Nanobody replacements against an unannotated Actinomycetes protein

The surface this nanobody covers has three parts: a helix mixing acidic and nonpolar side chains with a phenylalanine just past its end, a polar loop, and a basic C-terminal tail. It belongs to an unannotated protein from an Actinomycetes bacterium, and the sequence may be just one domain.

Target: MRMGFAKGEIVLEMGLGADCDAALRDEIMKVTGTKFLEGSTNEVIDAVLFWFREDDGDLVDELMDAMAFLSETGAIWVLTPKVGREGHVEPSDIQDAAPLCGLNQTSTIAVAADWTATRLVARKAGKR

Starting nanobody: QVQLVETGGGLVQAGGSLRLSCAASGNTSNIYVMGWYRQAPGKQRELVAAITSRGRSAYADSVQGRFTISRDNAKNAVYLQMNSLTPEDTAVYFCNAIILYNGNPKDYYEYWGQGTQVTVSS

In silico complex, binder last:
């Protein structure tokens, strides 16, 4: 798996729906050995798996929410439908949203037949 | 510039319930996360529960299923409903808020209340 998941990682899943790729979900859980969290959590989150389509709402608001309990070294994987598919998200929408949330885009990969994954990581936070 | 005031602490029998409230006042326009921490004598302060402005919550393992955090954004208040209390829940409970400087997640302030005592007798 090119997404870099490791055994024991705690993954929060956001935006799960019938259009999500079941094989990809199974592959990630096989690697981590953990079930995805879908709501409240009892620990700091190592990664977020975020299925996002054009009409799902405000990407900036969702990313800010996803970050709230994410570890300082954690990543958000935004999974968006590929060009030509229902719910396609322009790469520029992710590129524009990430800096507003204090996130840097580090990679983009095709992860399934219908989905592209974009990796976002937190920039250094400054406590005042 | 922000004050957090806790209420609702007290003495309760094991198996009982308490509801803590925390109200934020002052410059509250950019509150990002609010929550509750607790500290028992001789122990480190630990997270109990936290909640985002969109309602996503987090809980310590020891309180999952017994405690519920909620938030009233119009009142800038956060609440902790504590059910099925045990003597191990005895601690000073502190309200906490993370507030972003100019809405920027790279720059934030952290504020703490003075704490409220919760004592659970057996």
């Amino acid at each position: 798996m090119r997404m870099g998941f490791a055994k024991g990682e705690i993954v929060l899943e956001m935006g799960l729906g019938a259009d999500c790729d079941a094989a990809l979900r199974d592959e990630i859980m096989k690697v981590t050995g953990t079930k995805f969290l879908e709501g409240s959590t009892n620990e700091v989150i190592d990664a977020v798996l975020f299925w996002f389509r054009e009409d799902d709402g405000d990407l900036v608001d969702e990313l800010m929410d996803a970050m709230a309990f994410l570890s300082e070294t954690g990543a958000i994987w935004v999974l968006t439908p590929k060009v030509g598919r229902e719910g396609h998200v322009e790469p520029s929408d992710i590129q524009d949203a990430a800096p507003l949330c204090g996130l840097n885009q580090t990679s983009t990969i095709a992860v399934a037949a219908d989905w592209t994954a974009t990796r976002l990581v937190a920039r250094k936070a400054g406590k005042r | 510039q922000v004050q957090l005031v806790e209420t609702g602490g007290g003495l309760v029998q094991a198996g009982g319930s308490l509801r803590l409230s925390c109200a934020a006042s002052g410059n509250t326009s950019n509150i990002y996360v609010m929550g509750w921490y607790r500290q028992a004598p001789g122990k480190q302060r630990e997270l109990v529960a936290a909640i985002t402005s969109r309602g996503r919550s987090a809980y310590a393992d020891s309180v999952q299923g017994r405690f519920t955090i909620s938030r009233d954004n119009a009142k800038n208040a956060v609440y902790l409903q504590m059910n099925s209390l045990t003597p191990e829940d005895t601690a000073v409970y502190f309200c906490n808020a993370i507030i972003l400087y100019n809405g920027n997640p790279k720059d934030y302030y952290e504020y703490w209340g003075q704490g409220t005592q919760v004592t659970v007798s057996s």

All structures and outcomes here are computed predictions, and none has been tested by experiment. Numbering is sequential along each chain and follows no antibody scheme.

At the start, binder Tyr32 in CDR1 rests on target Met64 and Ala68. CDR2 covers target Phe69 and pairs its Arg54 and Arg56 with the helix's acids, while CDR3 runs along the tail. This design is the first running best.

The Ser57Thr+Tyr108Phe+Glu110Asp variant, set against the running best, is predicted to bind more weakly. Beforehand, binder Ser57 pairs its backbone with target Thr41, binder Tyr108 lies against target Gly126 and Lys127, and binder Glu110 forms a salt bridge with that lysine. The variant has no reliable placement. A shorter acid may reach the lysine poorly, but the three effects cannot be separated.

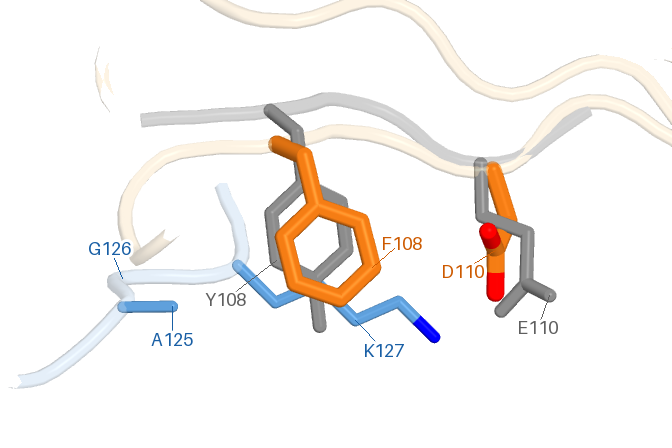
Tyr108Phe and Glu110Asp are laid onto the earlier pose, with old side chains gray, new ones orange and target Ala125, Gly126 and Lys127 blue. These views use one predicted model apiece and draw its polar contacts as dashes; only those that persist from model to model count as bonds in the text.

Ser57Ala+Asn104Ser is expected to improve binding and becomes the running best. Binder Ala57 keeps the backbone pairing with target Thr41 and adds a backbone hydrogen bond to target Ser40, so the serine hydroxyl seems dispensable. Position 104 in CDR3 has no lasting contact in either form, and binder Tyr101 leaves target Arg128. The added bond is a plausible cause, though neither replacement is isolated.

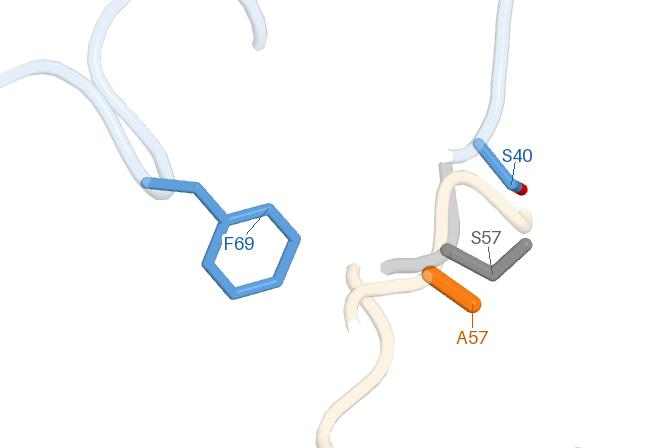
Ser57Ala is shown with target Ser40 and Phe69.

Modelling of Tyr32Asn+Tyr59Arg against the target places it far below the running best. Binder Tyr32 normally lies against target Met64 and hydrogen-bonds to its backbone, while binder Tyr59 in CDR2 pairs backbones with target Thr41. No dependable complex emerges. Asparagine is probably too short and polar to cover the methionine, although the arginine may share the blame.

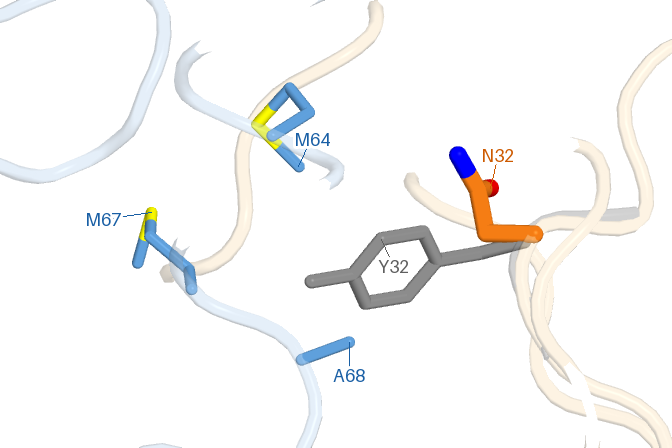
Tyr32Asn is laid onto the earlier pose beside target Met64, Met67 and Ala68.

When Ile98Val+Tyr108Phe is introduced, the predicted complex is much weaker. In the running best's CDR3, Ile98 has no persistent contact and Tyr108 only grazes target Lys127 and Arg128. Removing a methyl and a hydroxyl leaves the pose uncertain, which these contacts do not explain.

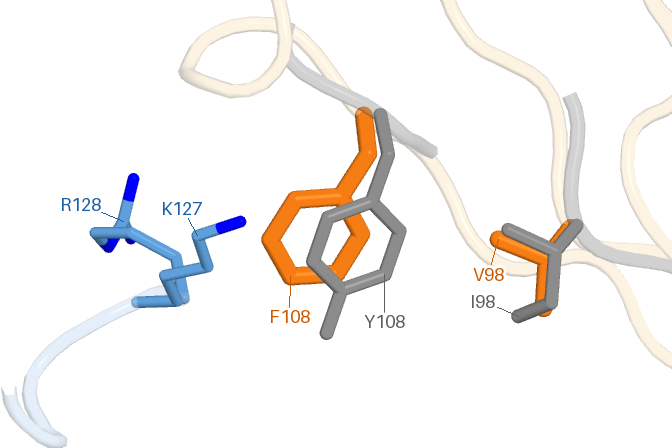
Ile98Val and Tyr108Phe are overlaid on the earlier pose with target Lys127 and Arg128.

The binder with Arg54Gly+Lys106Ser is predicted to underperform the running best by a wide margin. Glycine cannot reproduce binder Arg54's salt bridge to target Glu62 or its contact with target Asp65. Serine in CDR3 removes a positive charge near target Arg123, which should ease repulsion, yet the variant finds no settled position. The lost arginine is a likely contributor.

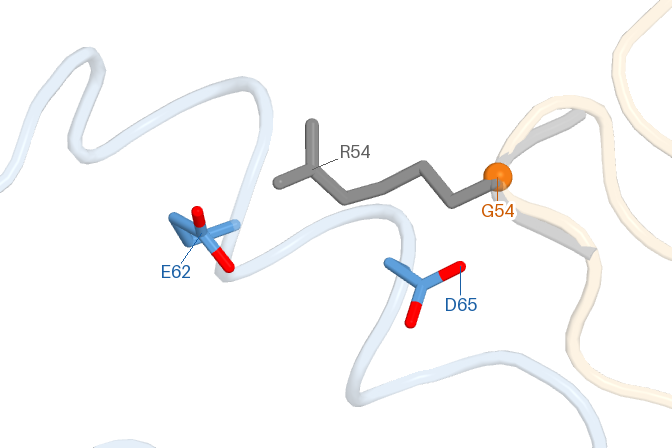
Arg54Gly is overlaid on the earlier pose with target Glu62 and Asp65.

All told, the Val33Ile+Pro105Met variant is predicted to bind more strongly, and both replacements are carried forward. Binder Ile33 in CDR1 brushes target Ala68 and Phe69, where valine reaches only the latter. Binder Met105 in CDR3 takes over proline's contacts with target Met64 and Cys101, and binder Leu100 now meets that Met64 too. Together they appear to cover the nonpolar patch more fully.

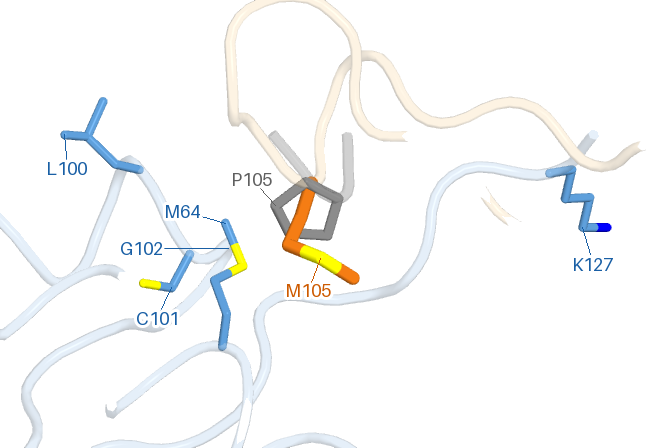
Pro105Met is shown with target Met64, Leu100, Cys101, Gly102 and Lys127.

Set against the running best, the Arg54Lys+Tyr109Ile variant is predicted to bind far more weakly. Binder Arg54 bridges to target Glu62, whereas binder Tyr109 in CDR3 only skims target Arg128. The variant cannot be placed with confidence. Lysine keeps the charge, so arginine's reach and flat hydrogen-bonding group may matter, but the isoleucine could also disturb its loop.

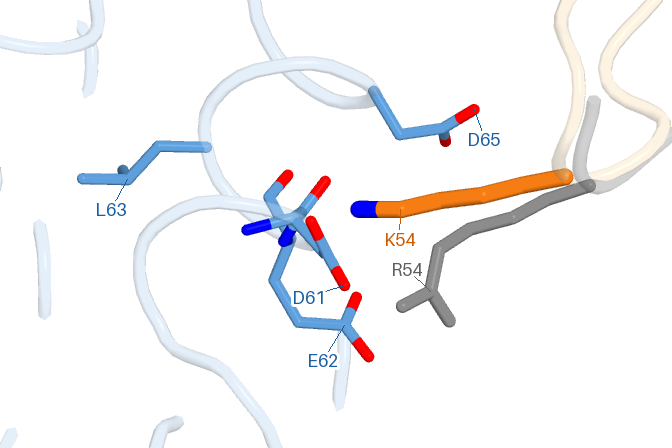
Arg54Lys is laid onto the earlier pose beside target Asp61, Glu62, Leu63 and Asp65.

Gly55Glu+Ala58Asn is expected to weaken binding. With these CDR2 replacements the nanobody adopts a different pose. Binder position 58 moves from target Phe69 to target Met64 and Met67, and binder position 55 loses its light touch on target Ser40. Giving up the original seat on the phenylalanine may be the cost.

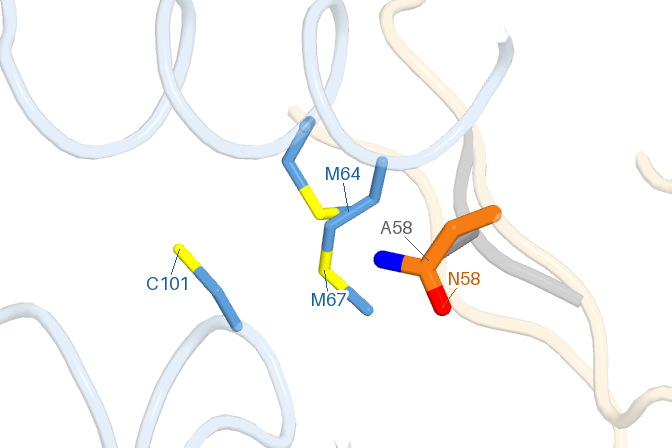
Ala58Asn is shown with target Met64, Met67 and Cys101, the old binder laid onto the new pose.

Modelling places Gly55Glu+Ala58Asn+Lys106Ser far below the running best. The pose again shifts, with binder Asn58 on target Met64 and Met67 and binder Glu55 lacking a steady partner. Binder position 106 leaves target Arg123 and just reaches target Asp96. Only Lys106Ser separates this variant from the previous one, so removing that charge seems to hurt in this setting.

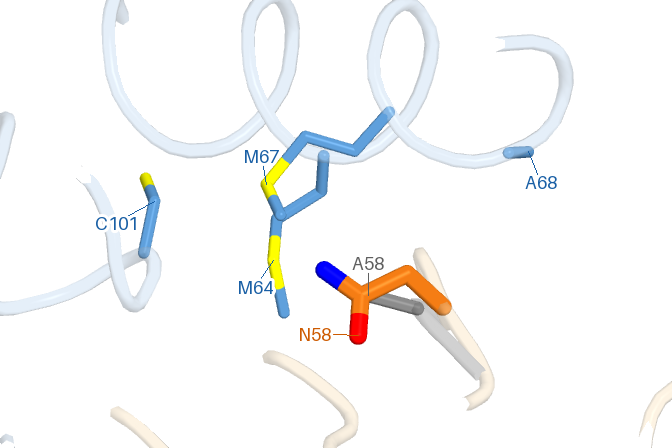
Ala58Asn is shown with target Met64, Met67, Ala68 and Cys101, the old binder laid onto the new pose.

When Ala58Asn+Lys106Ser is introduced, the modelled complex is much weaker. The pair replaces the small side chain on target Phe69 and the lysine near target Arg123, and no trustworthy pose results. The glutamate at binder position 55 is therefore not required for a large loss.

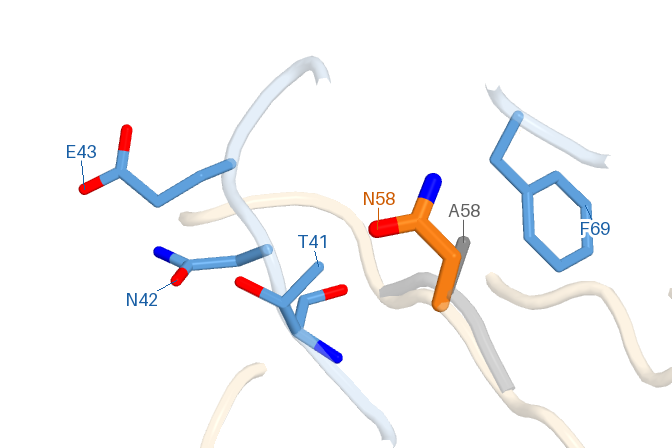
Ala58Asn is overlaid on the earlier pose with target Thr41, Asn42, Glu43 and Phe69.

The binder with Ala57Leu+Tyr109Lys is predicted to fall far short of the running best. Binder Ala57 holds its backbone against target Ser40 and Thr41, where leucine may be too bulky, and the new lysine would bring positive charge near target Arg128. Both explanations are tentative because the variant's position is unresolved.

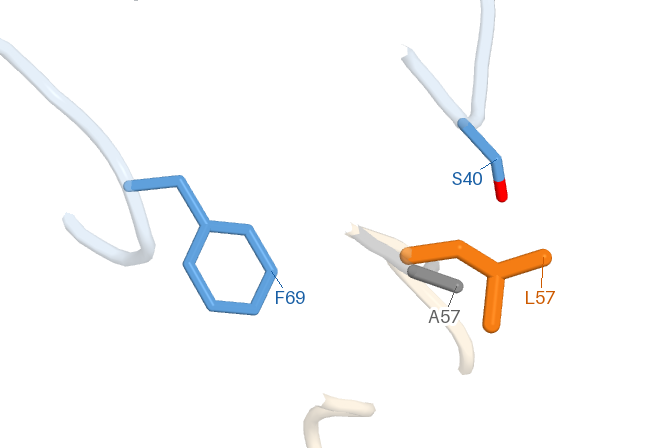
Ala57Leu is laid onto the earlier pose beside target Ser40 and Phe69.

All told, the Ser53Lys+Lys106Ser variant is predicted to bind more strongly and becomes the running best. Binder Ser106 lightly touches target Gly126, and the like charge near target Arg123 is gone. Binder Leu100 and Met105 lose contact with target Met64 and Cys101, respectively. Reduced repulsion may help, but every earlier variant with Lys106Ser fares badly. That points to a role for Lys53 in CDR2, although neither it nor the serine it replaces has a stable target contact.

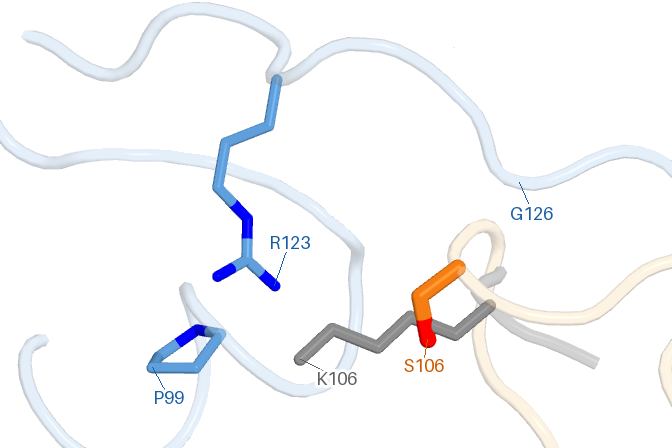
Lys106Ser is shown with target Pro99, Arg123 and Gly126.

Compared with the running best, the Tyr32Phe+Tyr108Gly variant is predicted to bind far more weakly. Binder Phe32 lies on target Met64 and Ala68 but lacks the hydroxyl for hydrogen bonding. Binder Tyr108, by now stretched along target Ala125 to Lys127 and backbone-paired with target Gly126 and Arg128, gives way to a glycine with no lasting contact. Binder Tyr109 and Glu110 also release the tail, although binder Leu100 regains target Met64. A flexible glycine probably loosens this whole stretch of CDR3.

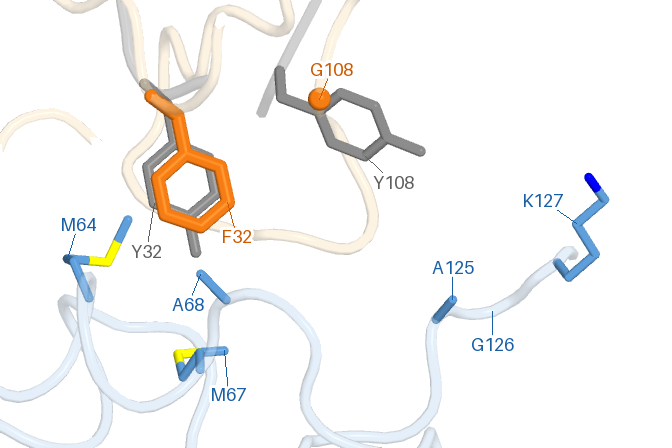
Tyr32Phe and Tyr108Gly are shown with target Met64, Met67, Ala68, Ala125, Gly126 and Lys127.

Gly55Glu+Ala58Asn, made on the current running best, is expected to leave binding about as it is and is not kept. This time binder Asn58 stays on target Phe69 and hydrogen-bonds to the backbone of target Thr41 and Glu43. Binder Glu55, like the glycine, just grazes target Ser40. Only Ser53Lys distinguishes this sequence from the much poorer Gly55Glu+Ala58Asn+Lys106Ser variant, so binder Lys53 appears to support the original pose, perhaps through longer-range attraction to the target's acids.

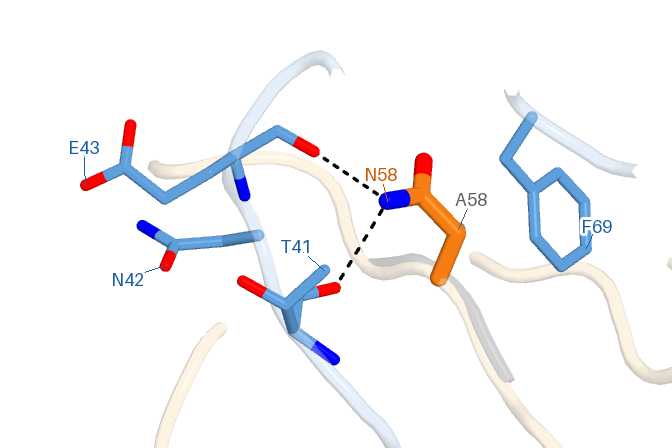
Ala58Asn is shown with target Thr41, Asn42, Glu43 and Phe69.

Modelling places Ala58Asn+Ile99Val+Tyr109Glu above the running best, and all three are kept. Binder Asn58 again rests on target Phe69, its amide reaching the backbone of target Thr41 and Glu43 as alanine cannot. In CDR3, position 99 has no steady contact before or after. Binder Glu109 touches target Arg128 more lightly than tyrosine does but complements its charge. Elsewhere, binder Ile33 and Tyr101 settle against target Ala68 and Arg128, while binder Asp107 and Tyr108 lose packing against target Arg128 and Ala125. The gain belongs to the combination.

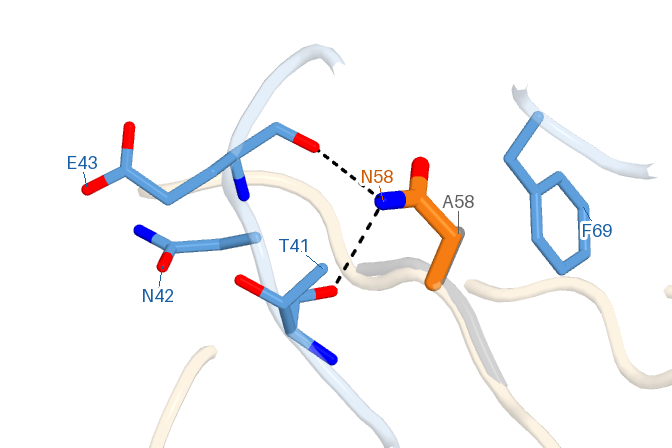
Ala58Asn is shown beside target Thr41, Asn42, Glu43 and Phe69.

This variant is the overall best, predicted to bind far better than the start and modelled with a confident interface. It carries Val33Ile+Ser53Lys+Ser57Ala+Ala58Asn+Ile99Val+Asn104Ser+Pro105Met+Lys106Ser+Tyr109Glu.

Final nanobody: QVQLVETGGGLVQAGGSLRLSCAASGNTSNIYIMGWYRQAPGKQRELVAAITKRGRANYADSVQGRFTISRDNAKNAVYLQMNSLTPEDTAVYFCNAIVLYNGSMSDYEEYWGQGTQVTVSS

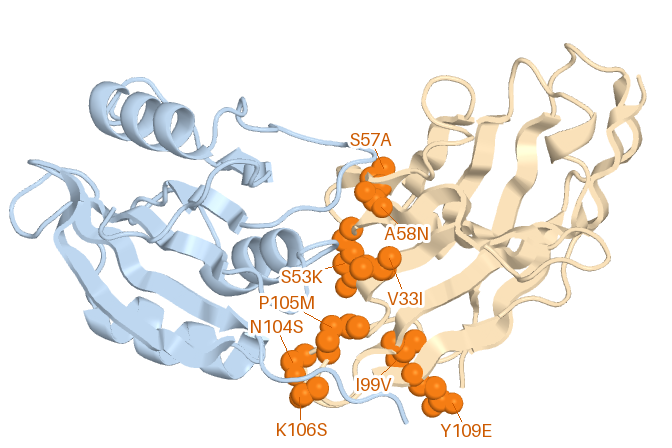
The final complex shows the target in pale blue and the binder in pale orange, with side chains that differ from the start as orange spheres.

Around the helix, the predictions favor nonpolar cover edged with positive charge. Binder Tyr32 offers a ring and a hydroxyl to target Met64, binder Ile33, Ala50 and Thr52 cover target Phe69, and binder Arg54 and Arg56 pair with target Glu62 and Asp65. At the polar loop, they favor a small residue at binder position 57 and asparagine at 58, the latter only in designs that also carry Lys53. Along the basic tail, they favor backbone pairing from CDR3, tyrosine at binder position 108, a neutral Ser106 when Lys53 is present, and acids at 107 and 110 for target Arg128 and Lys127.

They disfavor replacing binder Tyr32, Arg54 or Tyr108, enlarging position 57, or adding positive charge beside the tail. Each of these cautions rests on variants with several replacements, so the cost of any one alone remains an inference.